The target was a protein from the fungus Rhizoctonia solani containing a cellobiose dehydrogenase-like cytochrome domain, and the sequence used may represent only one domain. Its site combined β-strands bearing aromatic and aliphatic side chains with neighbouring loops and a short helical stretch.

Target sequence: MKLLSSLNGSILALLMAAQCATAAIGGTFCSTPKLMCVTATQVGSNTFYNLSTTVSRENFGWMAVGFGDRMVGTPAVVVWPNSDNTISLAQRKATEHASPPIDPAPPRVATLREDLSTLAGTPSSVLFSMPSSGNATEMMVFAFGTSNPRSKDPGALLIRHVWVYHHTMNLSQTVPDQPTFSSS

Starting minibinder, 92 residues: GLVTVKSVTVKTVPGAYVLVHDPSLDKDNPDNEGYVALPVKEDDVDKDGYAKLTVPEDDDVIIDKDKYKGTVEVIVLFPDGKLKLLKVPVNQ

Backbone model:
């Protein structure tokens, strides 16, 4: 038997239950095999991006998401594990087919959520948030590299990816639960 | 000249994936993965640990043999998450 009457009436319990039942909205993509997955979750005015990989830590060099349809000219967020188990995040933008320099004026500033990230398991999972683009779809480029920069410097040299995939993500889907986060 | 990659022979284990790079898929194609993924089944692996994996007819992999020096680039993703990068002789 539910204790709805002891929980201050049915109307309040229903409102709380409805709020707790609200599904997360966004989009997800996983390669085949799941070398890299990216889940975008809309939370208030922000979008949280969860980048994960089944590649073991010794071969996890770096991961990146570009927000466009090509590598050159596209703003990108790059993340990589450090030897002390911290995570580096850099916002880059390639002007040619070479290691992209730091983007001096990224359209949306990325905030690393190291508190929601884990390098301890399989998969490794790195989260960052950005102000939402406001678009129902996002053209994205995913990239994975096996050569770790071995530097915390956001401008560290990035060795060419070993895997890249272009994907237009629908951001209006129901997505699996992600690490707990709050807009407050 | 251009050649079609009919198969690749790689040292691997059952449960791995062999990703064969198709350079014709890399350039400026937003819907292209750039790789053909070949799952490794238990019966594919011989007693010496080698698998000859056939590229499906629908997934043409075409290499400029001169540019790539008679090889095709391959990623092996092992079940434990280890990853090996190889250049493998082209089998026509």
């Amino acid at each position: 038997m539910k204790l709805l009457s002891s929980l201050n009436g049915s109307i309040l319990a229903l409102l709380m239950a409805a709020q707790c039942a609200t599904a997360a909205i966004g989009g997800t993509f996983c390669s085949t095999p799941k070398l890299m997955c990216v889940t975008a979750t809309q939370v208030g005015s922000n979008t949280f991006y969860n980048l994960s990989t089944t590649v073991s830590r010794e071969n996890f060099g770096w991961m990146a998401v570009g927000f466009g349809d090509r590598m050159v000219g596209t703003p990108a967020v790059v993340v990589w594990p450090n030897s002390d188990n911290t995570i580096s995040l850099a916002q880059r933008k390639a002007t040619e087919h070479a290691s992209p320099p730091i983007d001096p004026a990224p359209p949306r500033v990325a905030t690393l959520r190291e508190d929601l990230s884990t390098l301890a398991g399989t998969p490794s999972s790195v989260l960052f948030s950005m102000p939402s683009s406001g678009n129902a779809t996002e053209m994205m480029v995913f990239a994975f590299g096996t050569s770790n920069p071995r530097s915390k410097d956001p401008g560290a040299l990035l060795i060419r990816h070993v895997w890249v995939y272009h994907h237009t993500m629908n951001l209006s889907q129901t997505v699996p639960d992600q690490p707990t986060f709050s807009s407050s | 000249g251009l050649v079609t990659v009919k198969s690749v022979t790689v040292k691997t284990v059952p449960g791995a994936y062999v990703l064969v790079h198709d350079p014709s898929l890399d350039k400026d194609n937003p819907d292209n993965e750039g790789y053909v993924a070949l799952p490794v089944k238990e019966d594919d692996v011989d007693k010496d640990g080698y698998a000859k994996l056939t590229v499906p007819e629908d997934d043409d992999v075409i290499i400029d043999k001169d540019k790539y020096k008679g090889t095709v680039e391959v990623i092996v993703l092992f079940p434990d998450g280890k990853l090996k990068l190889l250049k493998v002789p082209v089998n026509q």

All structures and binding outcomes described here were computed, not measured. Each design was made by mutating the current lead, initially the starting binder, and was compared with that lead.

## Design 1: Y17W

Y17W increased predicted affinity and became the current lead. Y17, on the binder's third strand, had rested against target P33, and tryptophan extended this contact to target T32. The broader indole ring probably covered more of that loop, since proline offers a good nonpolar surface for an aromatic face. Elsewhere, binder D31 gained a hydrogen bond to the backbone of target M71 and binder N29 met target H166, while binder I75 lost contact with target V162.

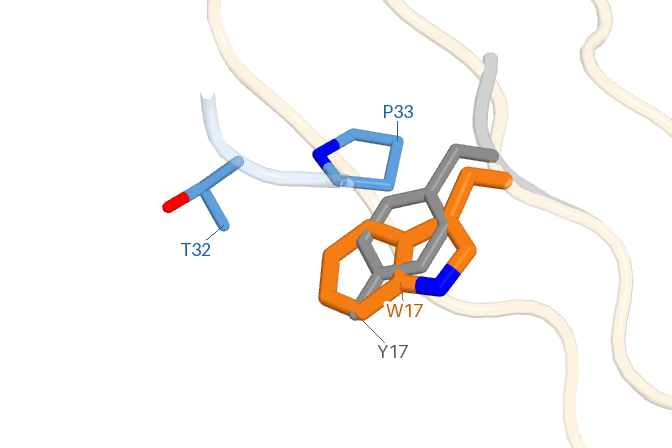
Y17W beside target T32 and P33, with the old side chain in gray, the new one in orange and target residues in blue. Here and below, any dashes link polar atoms that lie close in one sampled model; a bond that most other predictions lack is treated as absent in the text.

## Design 2: L19V and L83Y

With L19V and L83Y, predicted affinity decreased sharply, and the pair was discarded. Binder L19 had touched target P33, while L83, on the eighth strand, lay against target V55, N59 and T146. The variant could not be placed reliably on the target. Tyrosine may have been too bulky for the space around L83, though the shorter valine could also have contributed.

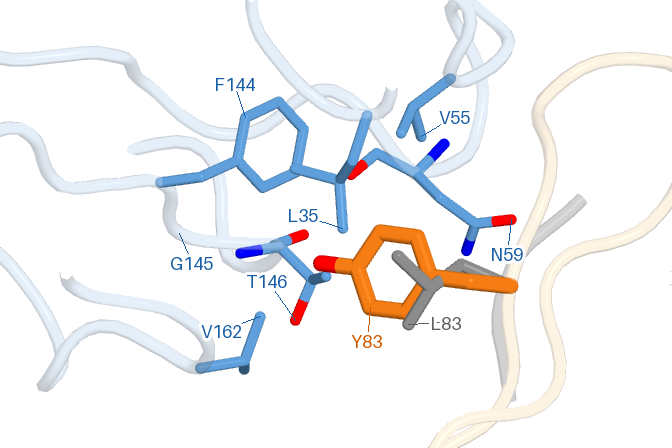
L83Y, overlaid on the earlier design's pose, among target residues including V55, N59, F144 and T146.

## Design 3: N29D and N32D

The loop mutations N29D and N32D underperformed in silico and were not kept. Binder residue 29 drew back from target H166, and residue 32 remained marginal. Binder D26 gained a salt bridge to target R160, but E33 lost its own, and D31 let go of target M71. Adding negative charge to an already acidic loop may have rearranged it unfavorably.

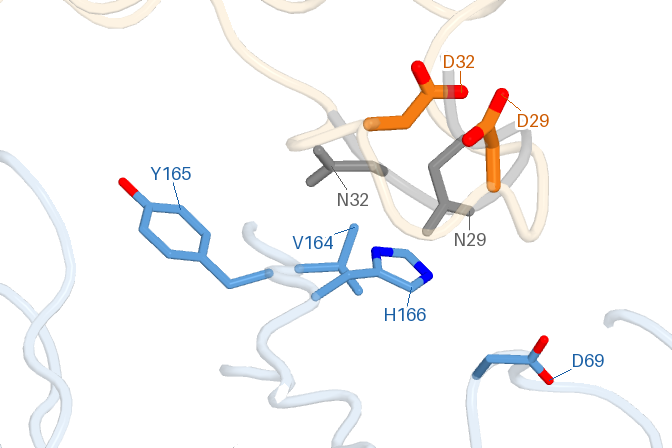
N29D and N32D near target D69, V164, Y165 and H166.

## Design 4: E33M

E33M was predicted to be neutral, so the lead kept its glutamate. This binder loop residue had formed a salt bridge with target R160 and leaned on V164. Methionine gave up the charge pair but lay against target H161 and V164, and binder I75 regained target V162. The added nonpolar contact plausibly offset the lost salt bridge.

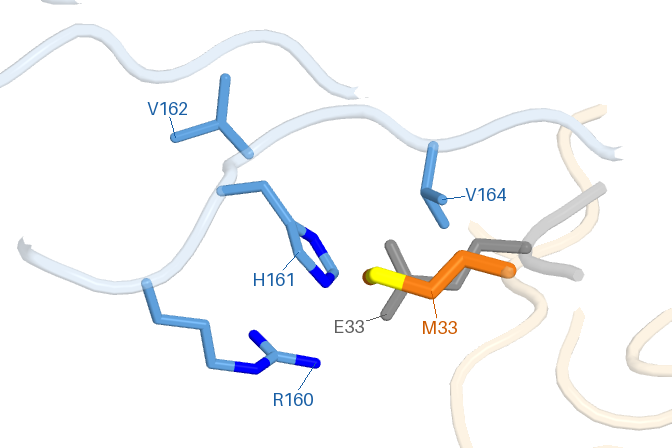
E33M with target R160, H161, V162 and V164.

## Design 5: Y35F and L85V

The design carrying Y35F and L85V was expected to be a stronger binder and became the current lead. On the binder's fourth strand, phenylalanine preserved the contact with target W163 but lacked the hydroxyl that had bonded to the backbone of target V162. On the eighth strand, the smaller V85 still reached V162, while nearby L83 traded target T146 for target L35. The hydrogen bond was apparently dispensable, and the smaller side chains may have seated better, but neither mutation was tested alone.

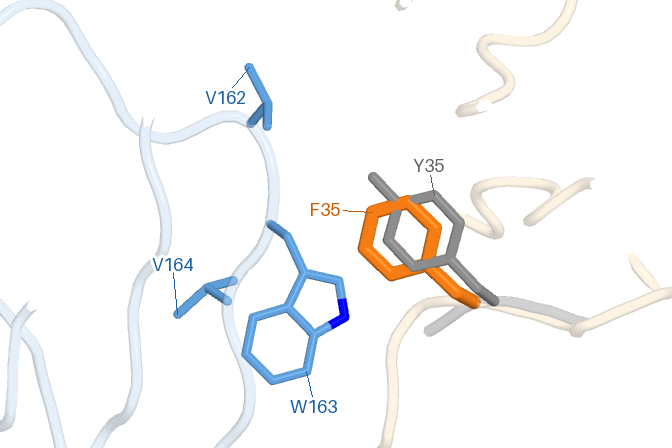
Y35F beside target V162, W163 and V164.

## Design 6: D22S and I75L

D22S with I75L raised predicted affinity by a large margin, and both were carried forward. Binder residue 22 had no persistent target contact in either form. On the seventh strand, I75 had touched target W163, whereas leucine reached V162 as well. Binder L83 also gained target F144 and T146 while easing off N59. Leucine branches farther from the backbone than isoleucine and may have fitted this hydrophobic surface better, although an indirect effect of S22 could not be excluded.

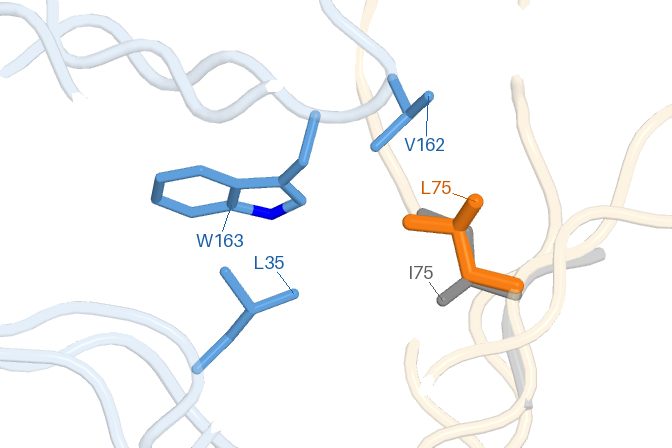
I75L with target L35, V162 and W163.

## Design 7: L19M

Predicted affinity was essentially unchanged by L19M, and leucine was retained. Methionine kept the contact with target P33 and extended to target L35. The extra reach brought no evident benefit, perhaps because ordering a more flexible side chain carries a cost.

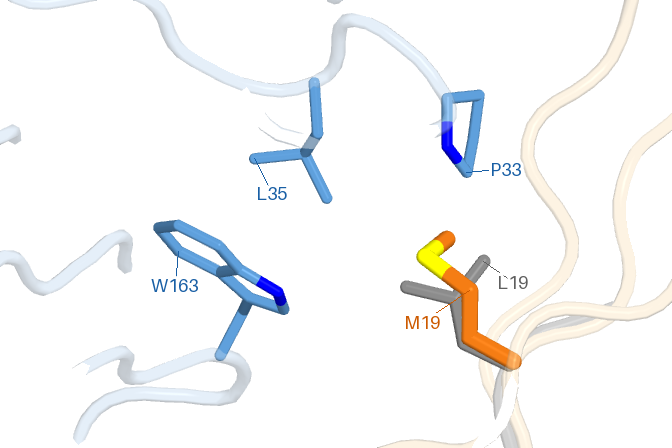
L19M near target P33, L35 and W163.

## Design 8: E33R and L75I

Combining E33R with L75I was predicted to be deleterious, and the lead stood. Binder E33 had by then been hydrogen bonded to target H161 and in contact with V164. Arginine found no lasting partner, possibly because target R160 repelled it, and binder D31 lost target R70 and M71. I75 still touched target V162 and W163, but binder L83 slipped from target L35 toward N59. Either the charge reversal or the return to isoleucine could have been responsible.

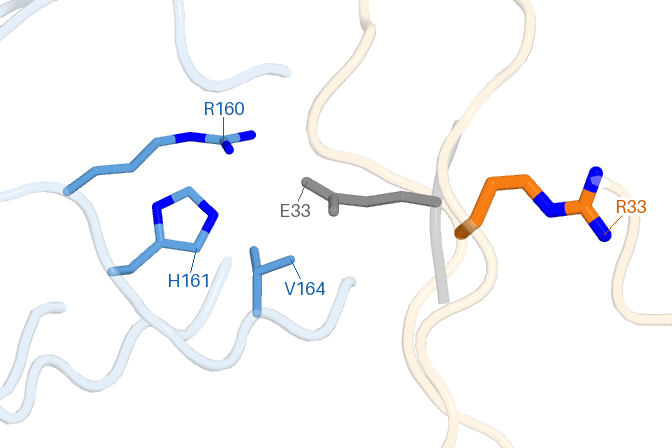
E33R near target R160, H161 and V164.

## Design 9: L77I

The L77I variant was expected to be a weaker binder and was set aside. Both isomers, on the binder's seventh strand, contacted target P33 and L35. The difference appeared at binder L83, which lost target L35 and F144 and moved against N59. Branching close to the backbone at position 77 may therefore have disturbed the fit of its neighbour.

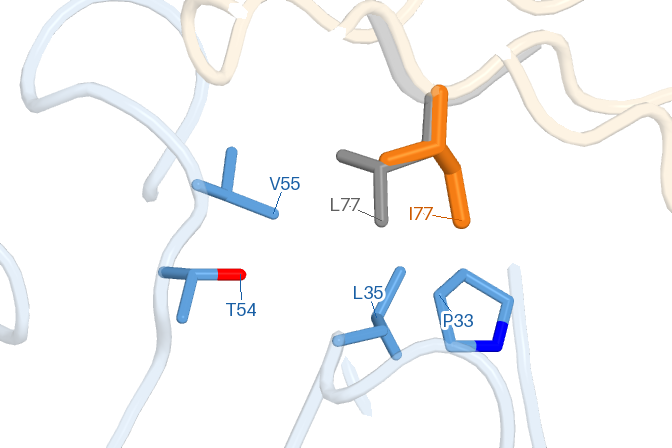
L77I with target P33, L35, T54 and V55.

## Design 10: F35M and G81Q

F35M together with G81Q lowered predicted affinity, and neither was adopted. Binder G81 had paired its backbone with target S56. Glutamine kept the backbone pairing, hydrogen bonded to target T54 and touched V55. M35 still met target W163, but binder L75 no longer did. Losing the rigid aromatic ring may have loosened that patch, or glutamine may have strained a backbone suited to glycine.

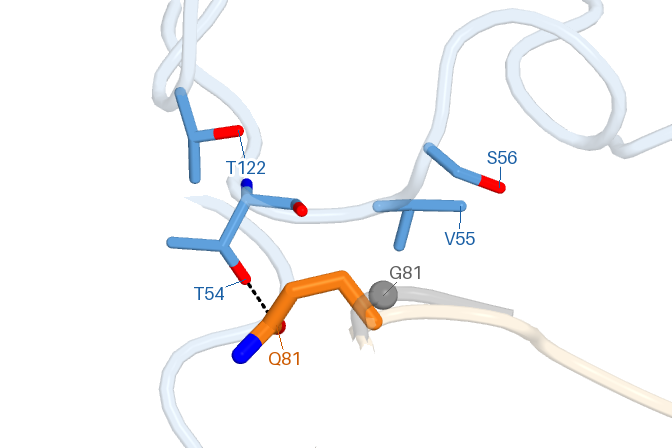
G81Q beside target T54, V55 and S56.

## Design 11: D31N and F35M

The pair D31N and F35M underperformed the current lead in silico and was dropped. Binder D31 had lain against target R70 and M71, hydrogen bonding to the M71 backbone. Neutral asparagine bonded to target H166 instead, suggesting that the negative charge had helped hold the loop near R70. M35 again contacted target W163. F35M was shared with the previous design, which cast suspicion on it without isolating its effect.

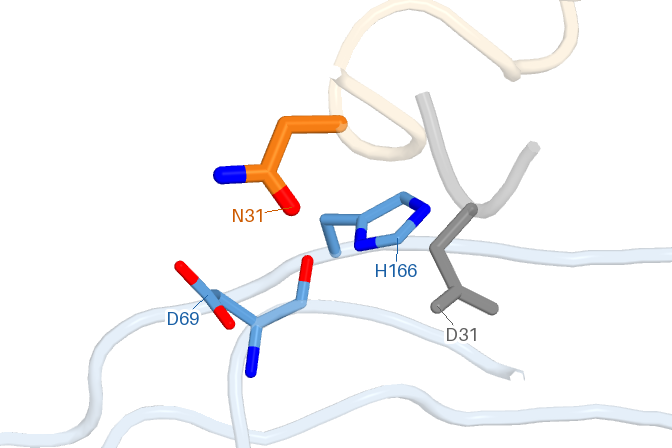
D31N near target D69 and H166, with the old binder overlaid on the new pose.

## Design 12: K82Q and L83G

K82Q and L83G were predicted to be strongly deleterious and were rejected. Binder K82 had only grazed target S56, E58 and N59, whereas L83 had nestled among target L35, V55, F144 and T146, its backbone bonded to N59. No dependable binding mode emerged. Removing the leucine side chain, which would leave that hydrophobic recess empty, was the likelier cause.

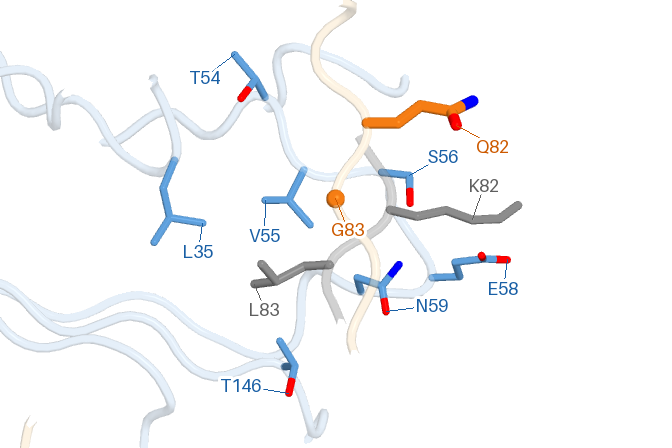
L83G and K82Q with target residues including L35, V55, S56, N59 and T146.

## Design 13: D80E and L83S

Predicted affinity fell steeply with D80E and L83S, leaving the lead unchanged. Binder D80, in a loop, had merely brushed target S56, so suspicion fell mainly on position 83. The modelled complex was too uncertain to assign contacts, but a small, polar serine would be a poor substitute for leucine among nonpolar side chains.

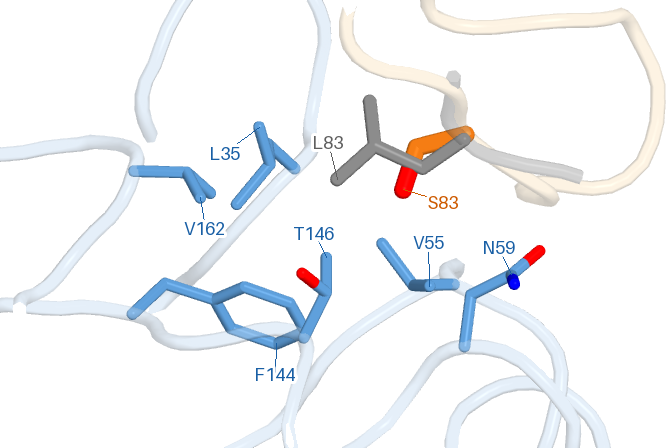
L83S, overlaid on the earlier design's pose, among target residues including L35, V55, F144 and T146.

## Design 14: D31Y and K82H

A weaker binder was expected from D31Y and K82H, and they were not carried forward. Tyrosine spread across target M71, V72, H97, R160 and H161, and its backbone bonded to H166, but the contact with R70 and the hydrogen bond to M71 disappeared. Binder residue 82 stayed peripheral. As with D31N, the result suggested that aspartate's specific polar interactions were hard to replace, although neither mutation at position 31 was tested alone.

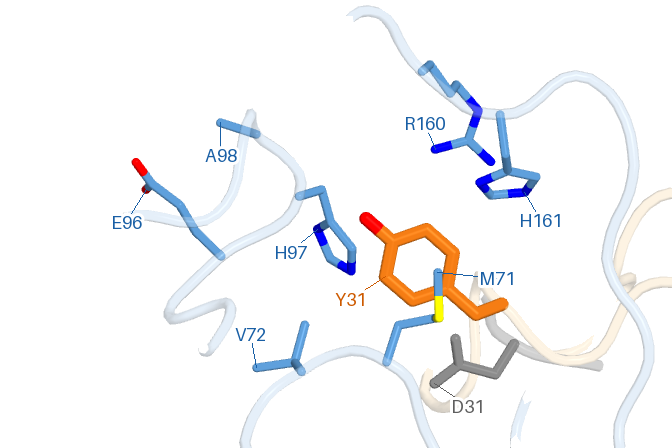
D31Y among target residues including M71, V72, H97, R160 and H161.

## Design 15: L83W

L83W alone caused a large decrease in predicted affinity and was discarded. Where leucine had fitted among target L35, V55, F144 and T146, tryptophan yielded no credible docking arrangement. The indole was probably too large, which supported a similar reading of L83Y.

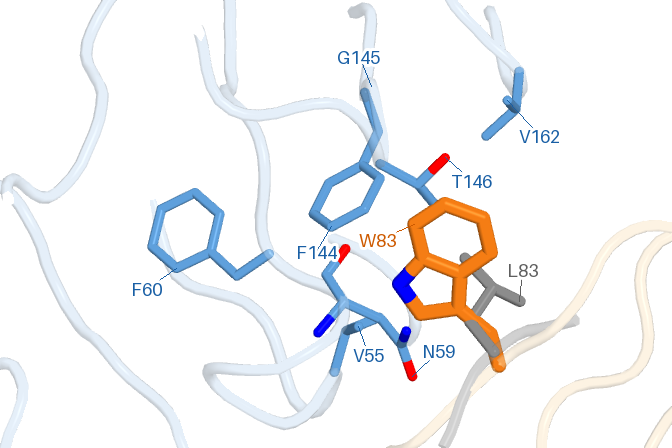
L83W, overlaid on the earlier design's pose, among target residues including V55, N59, F144 and T146.

## The final binder

Design 6 was the best overall, carrying Y17W, D22S, Y35F, I75L and L85V. It far outperformed the starting binder in silico, and its interface was modelled with confidence.

Final sequence: GLVTVKSVTVKTVPGAWVLVHSPSLDKDNPDNEGFVALPVKEDDVDKDGYAKLTVPEDDDVIIDKDKYKGTVEVLVLFPDGKLKVLKVPVNQ

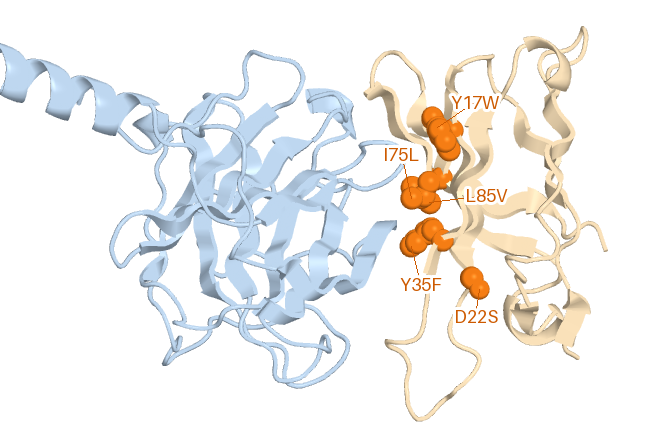
The final complex, with the target in pale blue, the binder in pale orange and side chains that differ from the start as orange spheres.

## What the target wanted

The predictions favored a closely fitted hydrophobic interface, with binder L83 set among target L35, V55, F144 and T146. Every design that replaced it, whether with a larger, smaller or polar residue, fared far worse. Around target T32, P33 and L35, they favored tryptophan at binder position 17, leucine or methionine at 19, and leucine over isoleucine at 77. Target V162 and W163 were best served by binder F35, L75 and V85, though these were only assessed alongside other mutations.

At the polar margins, the preferred design kept binder D31 against target R70 and M71, and backbone hydrogen bonds from binder G81 and L83 to target S56 and N59. Binder position 33 accepted glutamate or methionine. The predictions argued against arginine there, further acidic residues in that loop and methionine at 35, with the caution that each came paired with another mutation. Touching more of the target did not by itself raise predicted affinity.